Scientist: How can a small protein hold a site that combines an exposed strand edge, which needs hydrogen bonds, with oily side chains, which need cover? The target is a Burkholderiales acyl-CoA thioesterase.

Target sequence: MKLDLPSDIVRVHHCDIPTRWGDMDAFQHINNAIYFRYMESARIEMLQDLYATQPGAAEAVAPGTGPVVINAFCNFLAQITHPATLRVTHFLGEIGRSSFDTYITMARTDAPDVPLARGGATVVWVHYEAGKAIALPAPLRQALVTLRESGGVPAPAESLA

Starting 90-residue minibinder: GYDLADAEDAAAYRRIAERALPRLRRYYERNAAEAGDIRVEDVEVDIEGNHVILSITMRALDPDGGFGPNLWANERFTLDEFAALLRRIQ

A model of the two together, with the target as the first chain:
Amino acid sequence: MKLDLPSDIVRVHHCDIPTRWGDMDAFQHINNAIYFRYMESARIEMLQDLYATQPGAAEAVAPGTGPVVINAFCNFLAQITHPATLRVTHFLGEIGRSSFDTYITMARTDAPDVPLARGGATVVWVHYEAGKAIALPAPLRQALVTLRESGGVPAPAESLA
Amino acid sequence: GYDLADAEDAAAYRRIAERALPRLRRYYERNAAEAGDIRVEDVEVDIEGNHVILSITMRALDPDGGFGPNLWANERFTLDEFAALLRRIQ
Repeated sequence: MKLDLPSDIVRVHHCDIPTRWGDMDAFQHINNAIYFRYMESARIEMLQDLYATQPGAAEAVAPGTGPVVINAFCNFLAQITHPATLRVTHFLGEIGRSSFDTYITMARTDAPDVPLARGGATVVWVHYEAGKAIALPAPLRQALVTLRESGGVPAPAESLA
Repeated sequence: GYDLADAEDAAAYRRIAERALPRLRRYYERNAAEAGDIRVEDVEVDIEGNHVILSITMRALDPDGGFGPNLWANERFTLDEFAALLRRIQ
């Protein structure tokens, strides 16, 4: 199955993730499954930064509840060898009652215009023991809606005039 | 050599790549195991334009044995890149 980024998305975050020697397979390329860990790390940072803008947001998360990814995809456009630093840019798609869609692009920080990967993940808020979807915490949902309504965040200033 | 833009060459090369699927699957299974508790469920090959596409369907597993997410990876190779991969995984 091949998925791709929809057109109705907004840029919301980026972070830079250095590769590690241990991320390479025996053939000196970054192990393809490790990219999902880079996506996960970037997603956690995005959520943490969103919570930082919403006082009381962390306290609104009921015990035993939290996010899960129900699916993720990654289209690899070029192979990478360590060392590299990857800029993972997050985009926000549709926001539901219990879920939201995220998308990413990856590029090296030293070659930001050369795409290495595109992917995405659907996040669902759940009660872990019950295995049931529940509503997104209200402060989180409001932060996500506000980002979409504002058109997201501008691209990083890469230009040096 | 093969010109993947030619339909006969693409069909012939697809059969070559399909014969390599057992080796390719072992390679991706090793990668998945090294990355964590990830199980490879399928590896498929296709030809799109001048590229070989490997589609890898995986499932992440929780440490407690529960279900994790479904994961789909698509890796795109030129002919030279794919040939190099096959030589490495012999």

Colleague: The binder pairs its third strand with that edge and sets its helices against neighbouring side chains. All structures and binding outcomes here are computed, not measured. Each step modifies the parent sequence, the best design so far.

Scientist: Binder Y28 touches target N32, A35 meets target A33, I34 and R37, and R76 pairs backbones with target F76. Does Y28→A/A35→Y/R76→D make a better binder?

Colleague: No, a worse one, by prediction. Y35 adds packing against target R37, but A28 loses contact. Uncovering target N32 may contribute, though no swap is isolated.

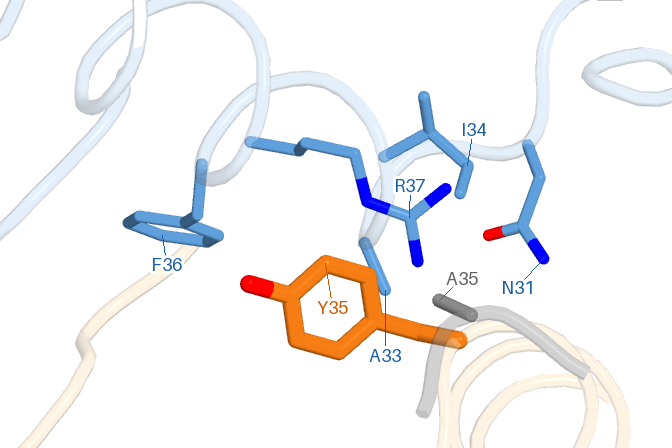
A35→Y near target A33, I34 and R37, with the old side chain gray, the new orange and target residues blue. Throughout, dashed lines are the polar contacts of just the one model drawn; the description keeps to bonds found in a majority of the models.

Scientist: Binder A73, on the pairing strand, touches target F36 and F76. Should A73→I bind worse than the parent sequence?

Colleague: No, it is predicted to bind about the same, so alanine stays. Isoleucine also reaches target N32, whose hydrogen bond shifts from binder N31 to E75, perhaps an even trade.

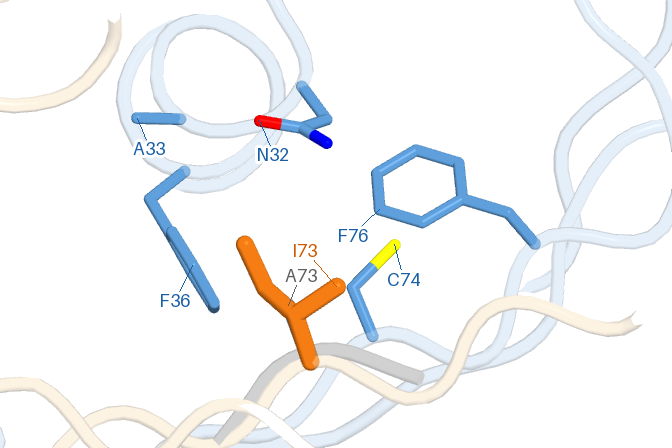
A73→I beside target N32, F36 and F76.

Scientist: Binder N31 hydrogen-bonds to target N31 and N32, I38 grazes target A33, P69 touches target V69 and I70, and N74 bonds to target M1, C74, N75 and F76. Would N31→Q/I38→Y/P69→A/N74→F lose grip?

Colleague: Yes, its predicted grip loosens greatly. No reliable bound arrangement emerges, so contacts cannot explain why.

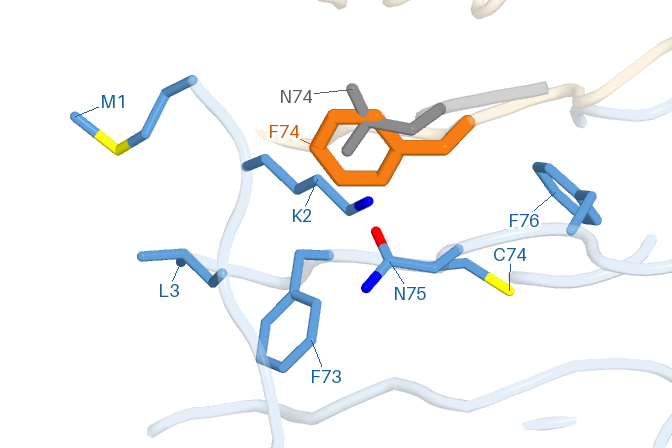
N74→F, overlaid on the earlier design's pose, near target M1 and N75.

Scientist: Would ordering P69→A alone, replacing that proline against target V69 and I70, give me a better binder?

Colleague: Yes, a better one in the predictions, and it becomes the parent sequence. A69 still touches target I70, while binder F67 settles against target V68, V126 and G131. Removing the rigid proline may let the adjoining loop fit.

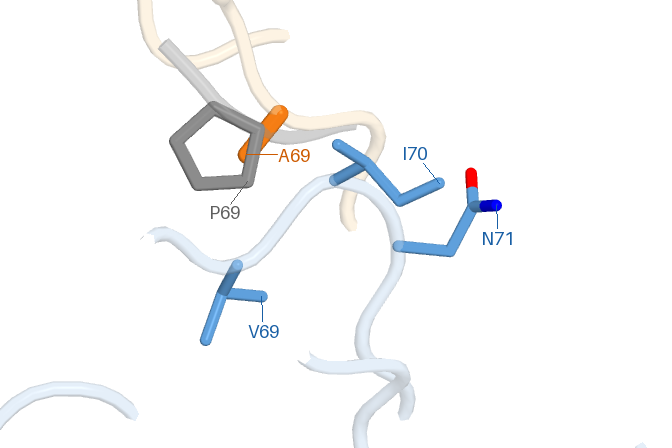
P69→A beside target V69, I70 and N71.

Scientist: Binder Y27 contacts target D25 and F27, A32 and I38 skim target A33, and R76 pairs with target F76. Would Y27→S/A32→M/I38→P/R76→K be a gain or a loss?

Colleague: A large predicted loss. M32 rests on target A33 and K76 keeps the pairing, but S27 and P38 make no lasting contact. Losing the aromatic ring, or putting proline in a strand, could be responsible.

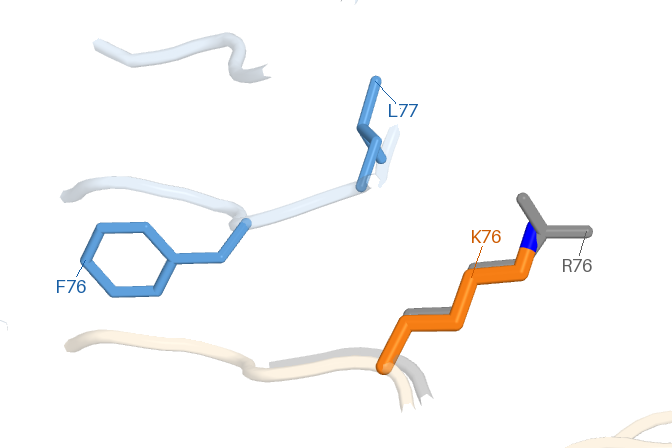
R76→K beside target F76 and L77.

Scientist: Binder G1 has no steady partner, E34 grazes target N31, A35 sits on target A33 and I34, and A69 touches target I70. True or false: G1→H/E34→Q/A35→V/A69→P would boost affinity.

Colleague: False; computed affinity goes down, although Q34 hydrogen-bonds to target G22, M24 and N31, and V35 adds packing on target R37. The restored proline is a likely culprit, since removing it alone helps.

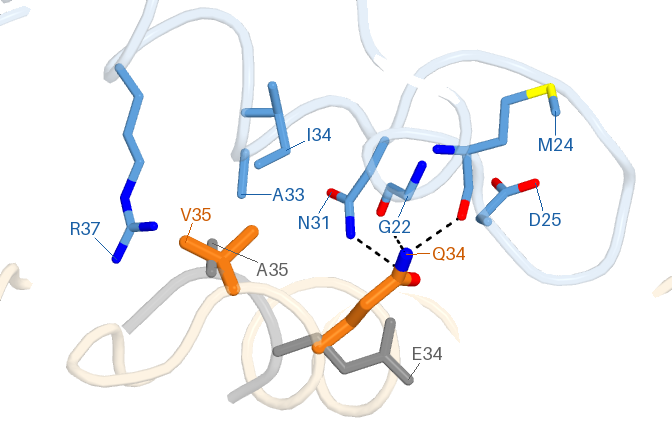
A35→V and E34→Q near target G22, M24, N31 and R37.

Scientist: Back to binder A73, against target F36 and F76. Does A73→M make a better binder?

Colleague: No, predicted binding is about level, so the parent sequence stands. Like isoleucine, methionine reaches target N32 while that residue changes hydrogen-bond partners, possibly cancelling the benefit.

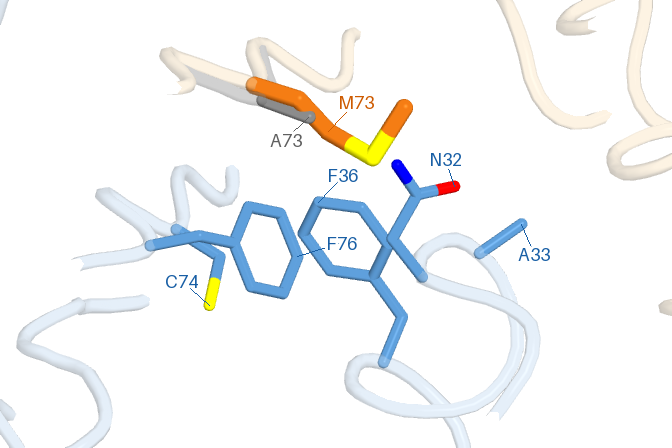
A73→M beside target N32, F36 and F76.

Scientist: Along the pairing strand, binder W72 covers target M1, L3, N71 and F73, while E75 and R76 meet target F76. Should W72→Y/E75→I/R76→E bind worse?

Colleague: No, it is expected to bind better, and all three swaps carry forward. Y72 retains target M1 and F73, I75 packs against target N32 and F76, and E76 touches target L77 and forms a salt bridge with target K2. Oily cover and complementary charge plausibly help, but their shares are unknown.

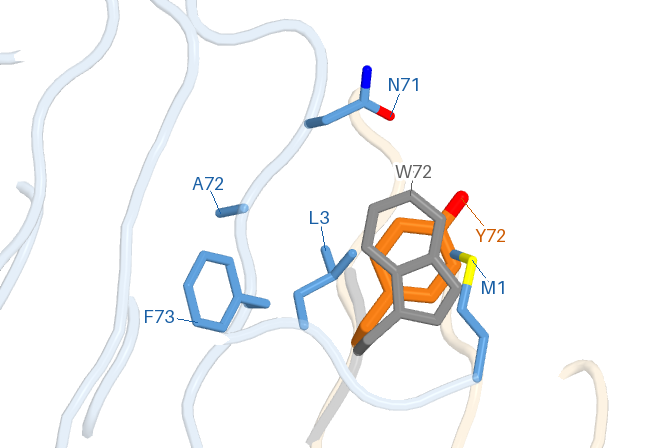
W72→Y near target M1, L3 and F73.

Scientist: Binder Y27 and N31 hydrogen-bond to target D25, E48 forms a salt bridge with target K2, and I89 leans on target F27. Would Y27→G/N31→Y/E48→W/I89→N lose grip?

Colleague: Yes, its modelled grip loosens sharply. Y31 spreads over target D25, A26 and N31, and N89 still meets target F27, but G27 and W48 lose contact. The missing ring and charge pair probably outweigh any added packing.

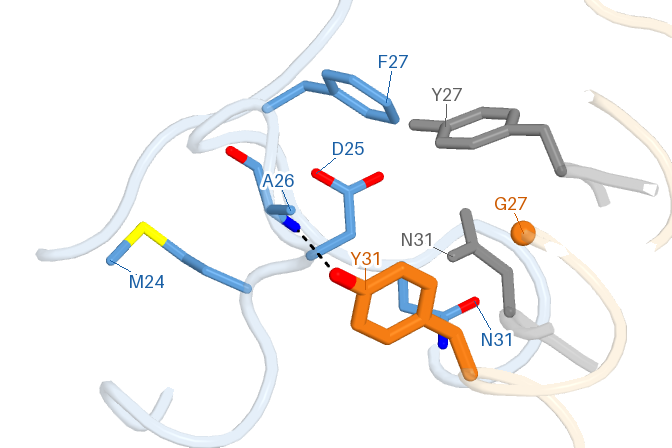
N31→Y and Y27→G near target D25, A26, F27 and N31.

Scientist: Binder N31 bonds to target D25 and N31, A69 brushes target V69 and I70, Y72 covers target M1 and F73, and R88 touches target F27. Would ordering N31→F/A69→G/Y72→L/R88→M give me a better binder?

Colleague: No, a far worse one, by prediction. Its placement on the target is too uncertain to blame any particular contact.

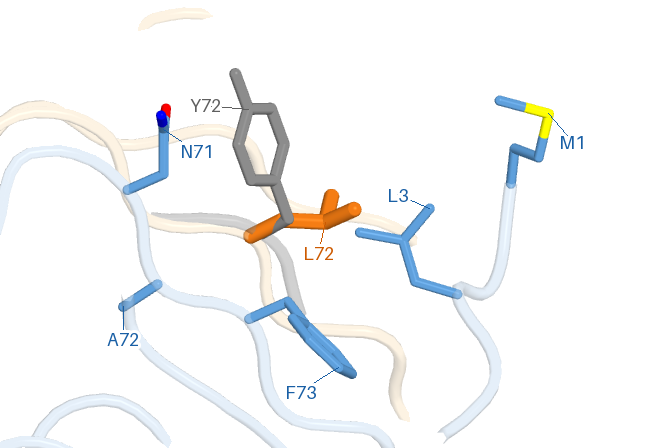
Y72→L near target M1, L3 and F73.

Scientist: Binder Y27 and N70 hydrogen-bond to target D25 and N71 respectively, A35 rests on target A33 and I34, and A73 touches target F76. Is Y27→F/A35→V/N70→D/A73→M a gain or a loss?

Colleague: A predicted gain, giving a new parent sequence. Both hydrogen bonds go, but binder F27 packs against target D25 and F27, and D70 keeps its backbone pairing. V35 adds packing on target R37, and M73 spans target N32, F36 and F76. Fuller nonpolar packing may explain it, though methionine alone makes little difference in the earlier step.

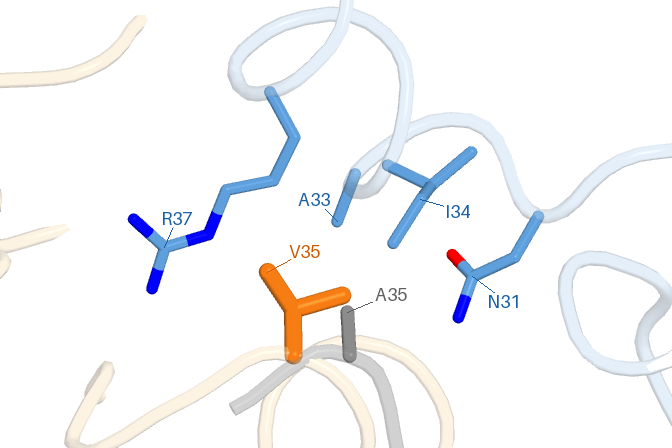
A35→V beside target A33, I34 and R37.

Scientist: Binder I38, on the first strand, now lacks a steady partner. True or false: I38→M would boost affinity.

Colleague: False; computed affinity stays about level, and isoleucine remains. Methionine only grazes target A33, F36 and R37, probably burying too little to matter.

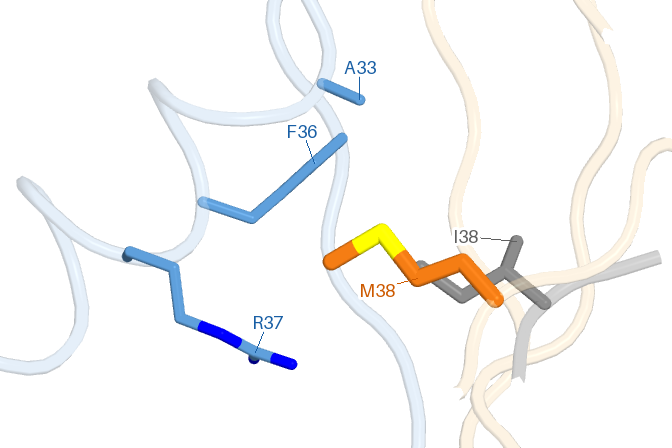
I38→M near target A33, F36 and R37.

Scientist: Binder D64, in a loop near target E40, touches target V68 and bonds to target V69's backbone. Binder F27, D70 and M73 sit as just described. Does F27→Y/D64→F/D70→N/M73→A make a better binder?

Colleague: No, a worse one is predicted. Hydrogen bonds to target D25 and N71 return, but A73 loses target N32 and F36, and F64 merely brushes target Y128. Lost packing and loop anchoring may outweigh relief of the repulsion from target E40.

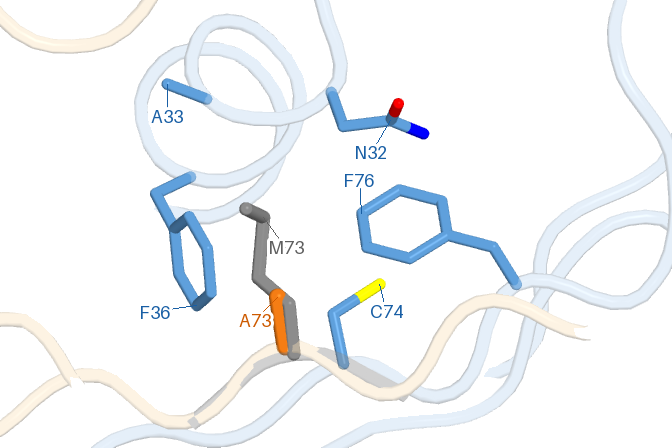
M73→A beside target N32, F36 and F76.

Scientist: Binder A60, on the second strand, makes no lasting target contact. Should A60→S bind worse?

Colleague: No, about the same by prediction, and alanine stays. Serine also sits clear of the target, which may explain it, although binder M58 slips off target F36.

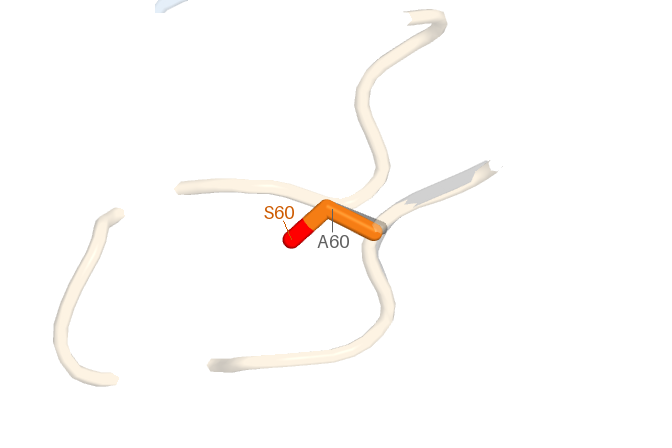
A60→S, with no target residue close enough to draw.

Scientist: Binder S55, on that same strand, also lacks a partner. Would S55→D lose grip?

Colleague: No, its predicted grip stays about the same, so serine remains. Aspartate skims target M1, probably too lightly to matter. A hydrogen bond to target N75 and packing on target L77 disappear without evident cost.

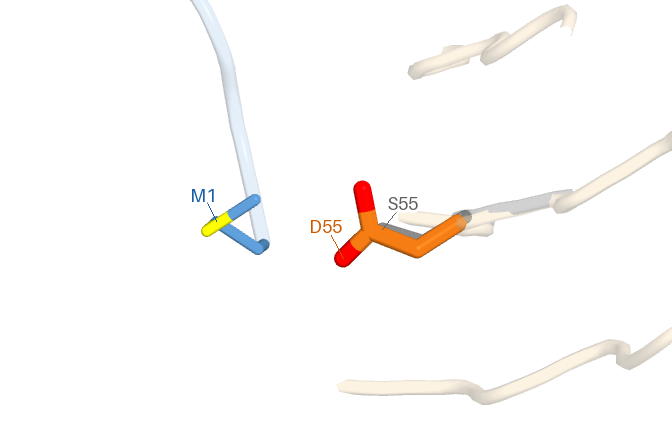
S55→D near target M1.

Scientist: Which design comes out best overall?

Colleague: The one carrying Y27→F/A35→V/P69→A/N70→D/W72→Y/A73→M/E75→I/R76→E. It is predicted to bind far better than the start, with a confidently modelled interface.

Final sequence: GYDLADAEDAAAYRRIAERALPRLRRFYERNAAEVGDIRVEDVEVDIEGNHVILSITMRALDPDGGFGADLYMNIEFTLDEFAALLRRIQ

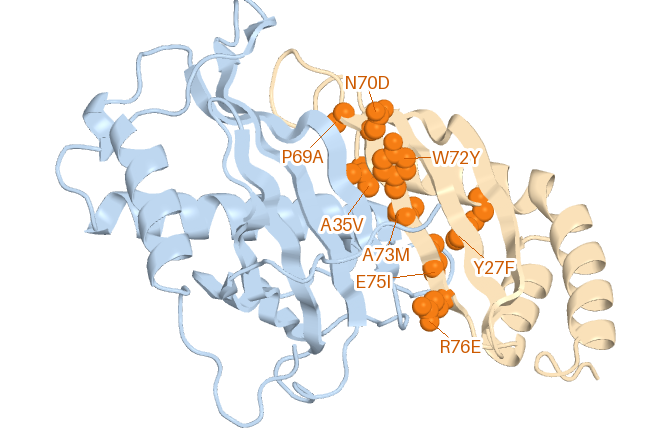
The whole final complex, with the target pale blue, the binder pale orange and side chains that differ from the start as orange spheres.

Scientist: So what does this target want from a binder?

Colleague: The predictions favor a strand whose positions 70, 72, 74 and 76 pair with the target's backbone. Along it, they favor an aromatic at 72, nonpolar residues at 71, 73 and 75 over target F36 and F76, and glutamate at 76 beside target K2. Alanine at 69 appears to let binder F67 reach target V68 and V126. On the first helix, they favor a ring at 27 against target F27, asparagine at 31 and a compact nonpolar residue at 35.

They disfavor proline at binder position 69, tiny residues at 27, larger ones at 31 and phenylalanine replacing D64. Of these side-chain preferences, only alanine over proline at 69 rests on an isolated swap; the rest are inferred from contacts and grouped swaps.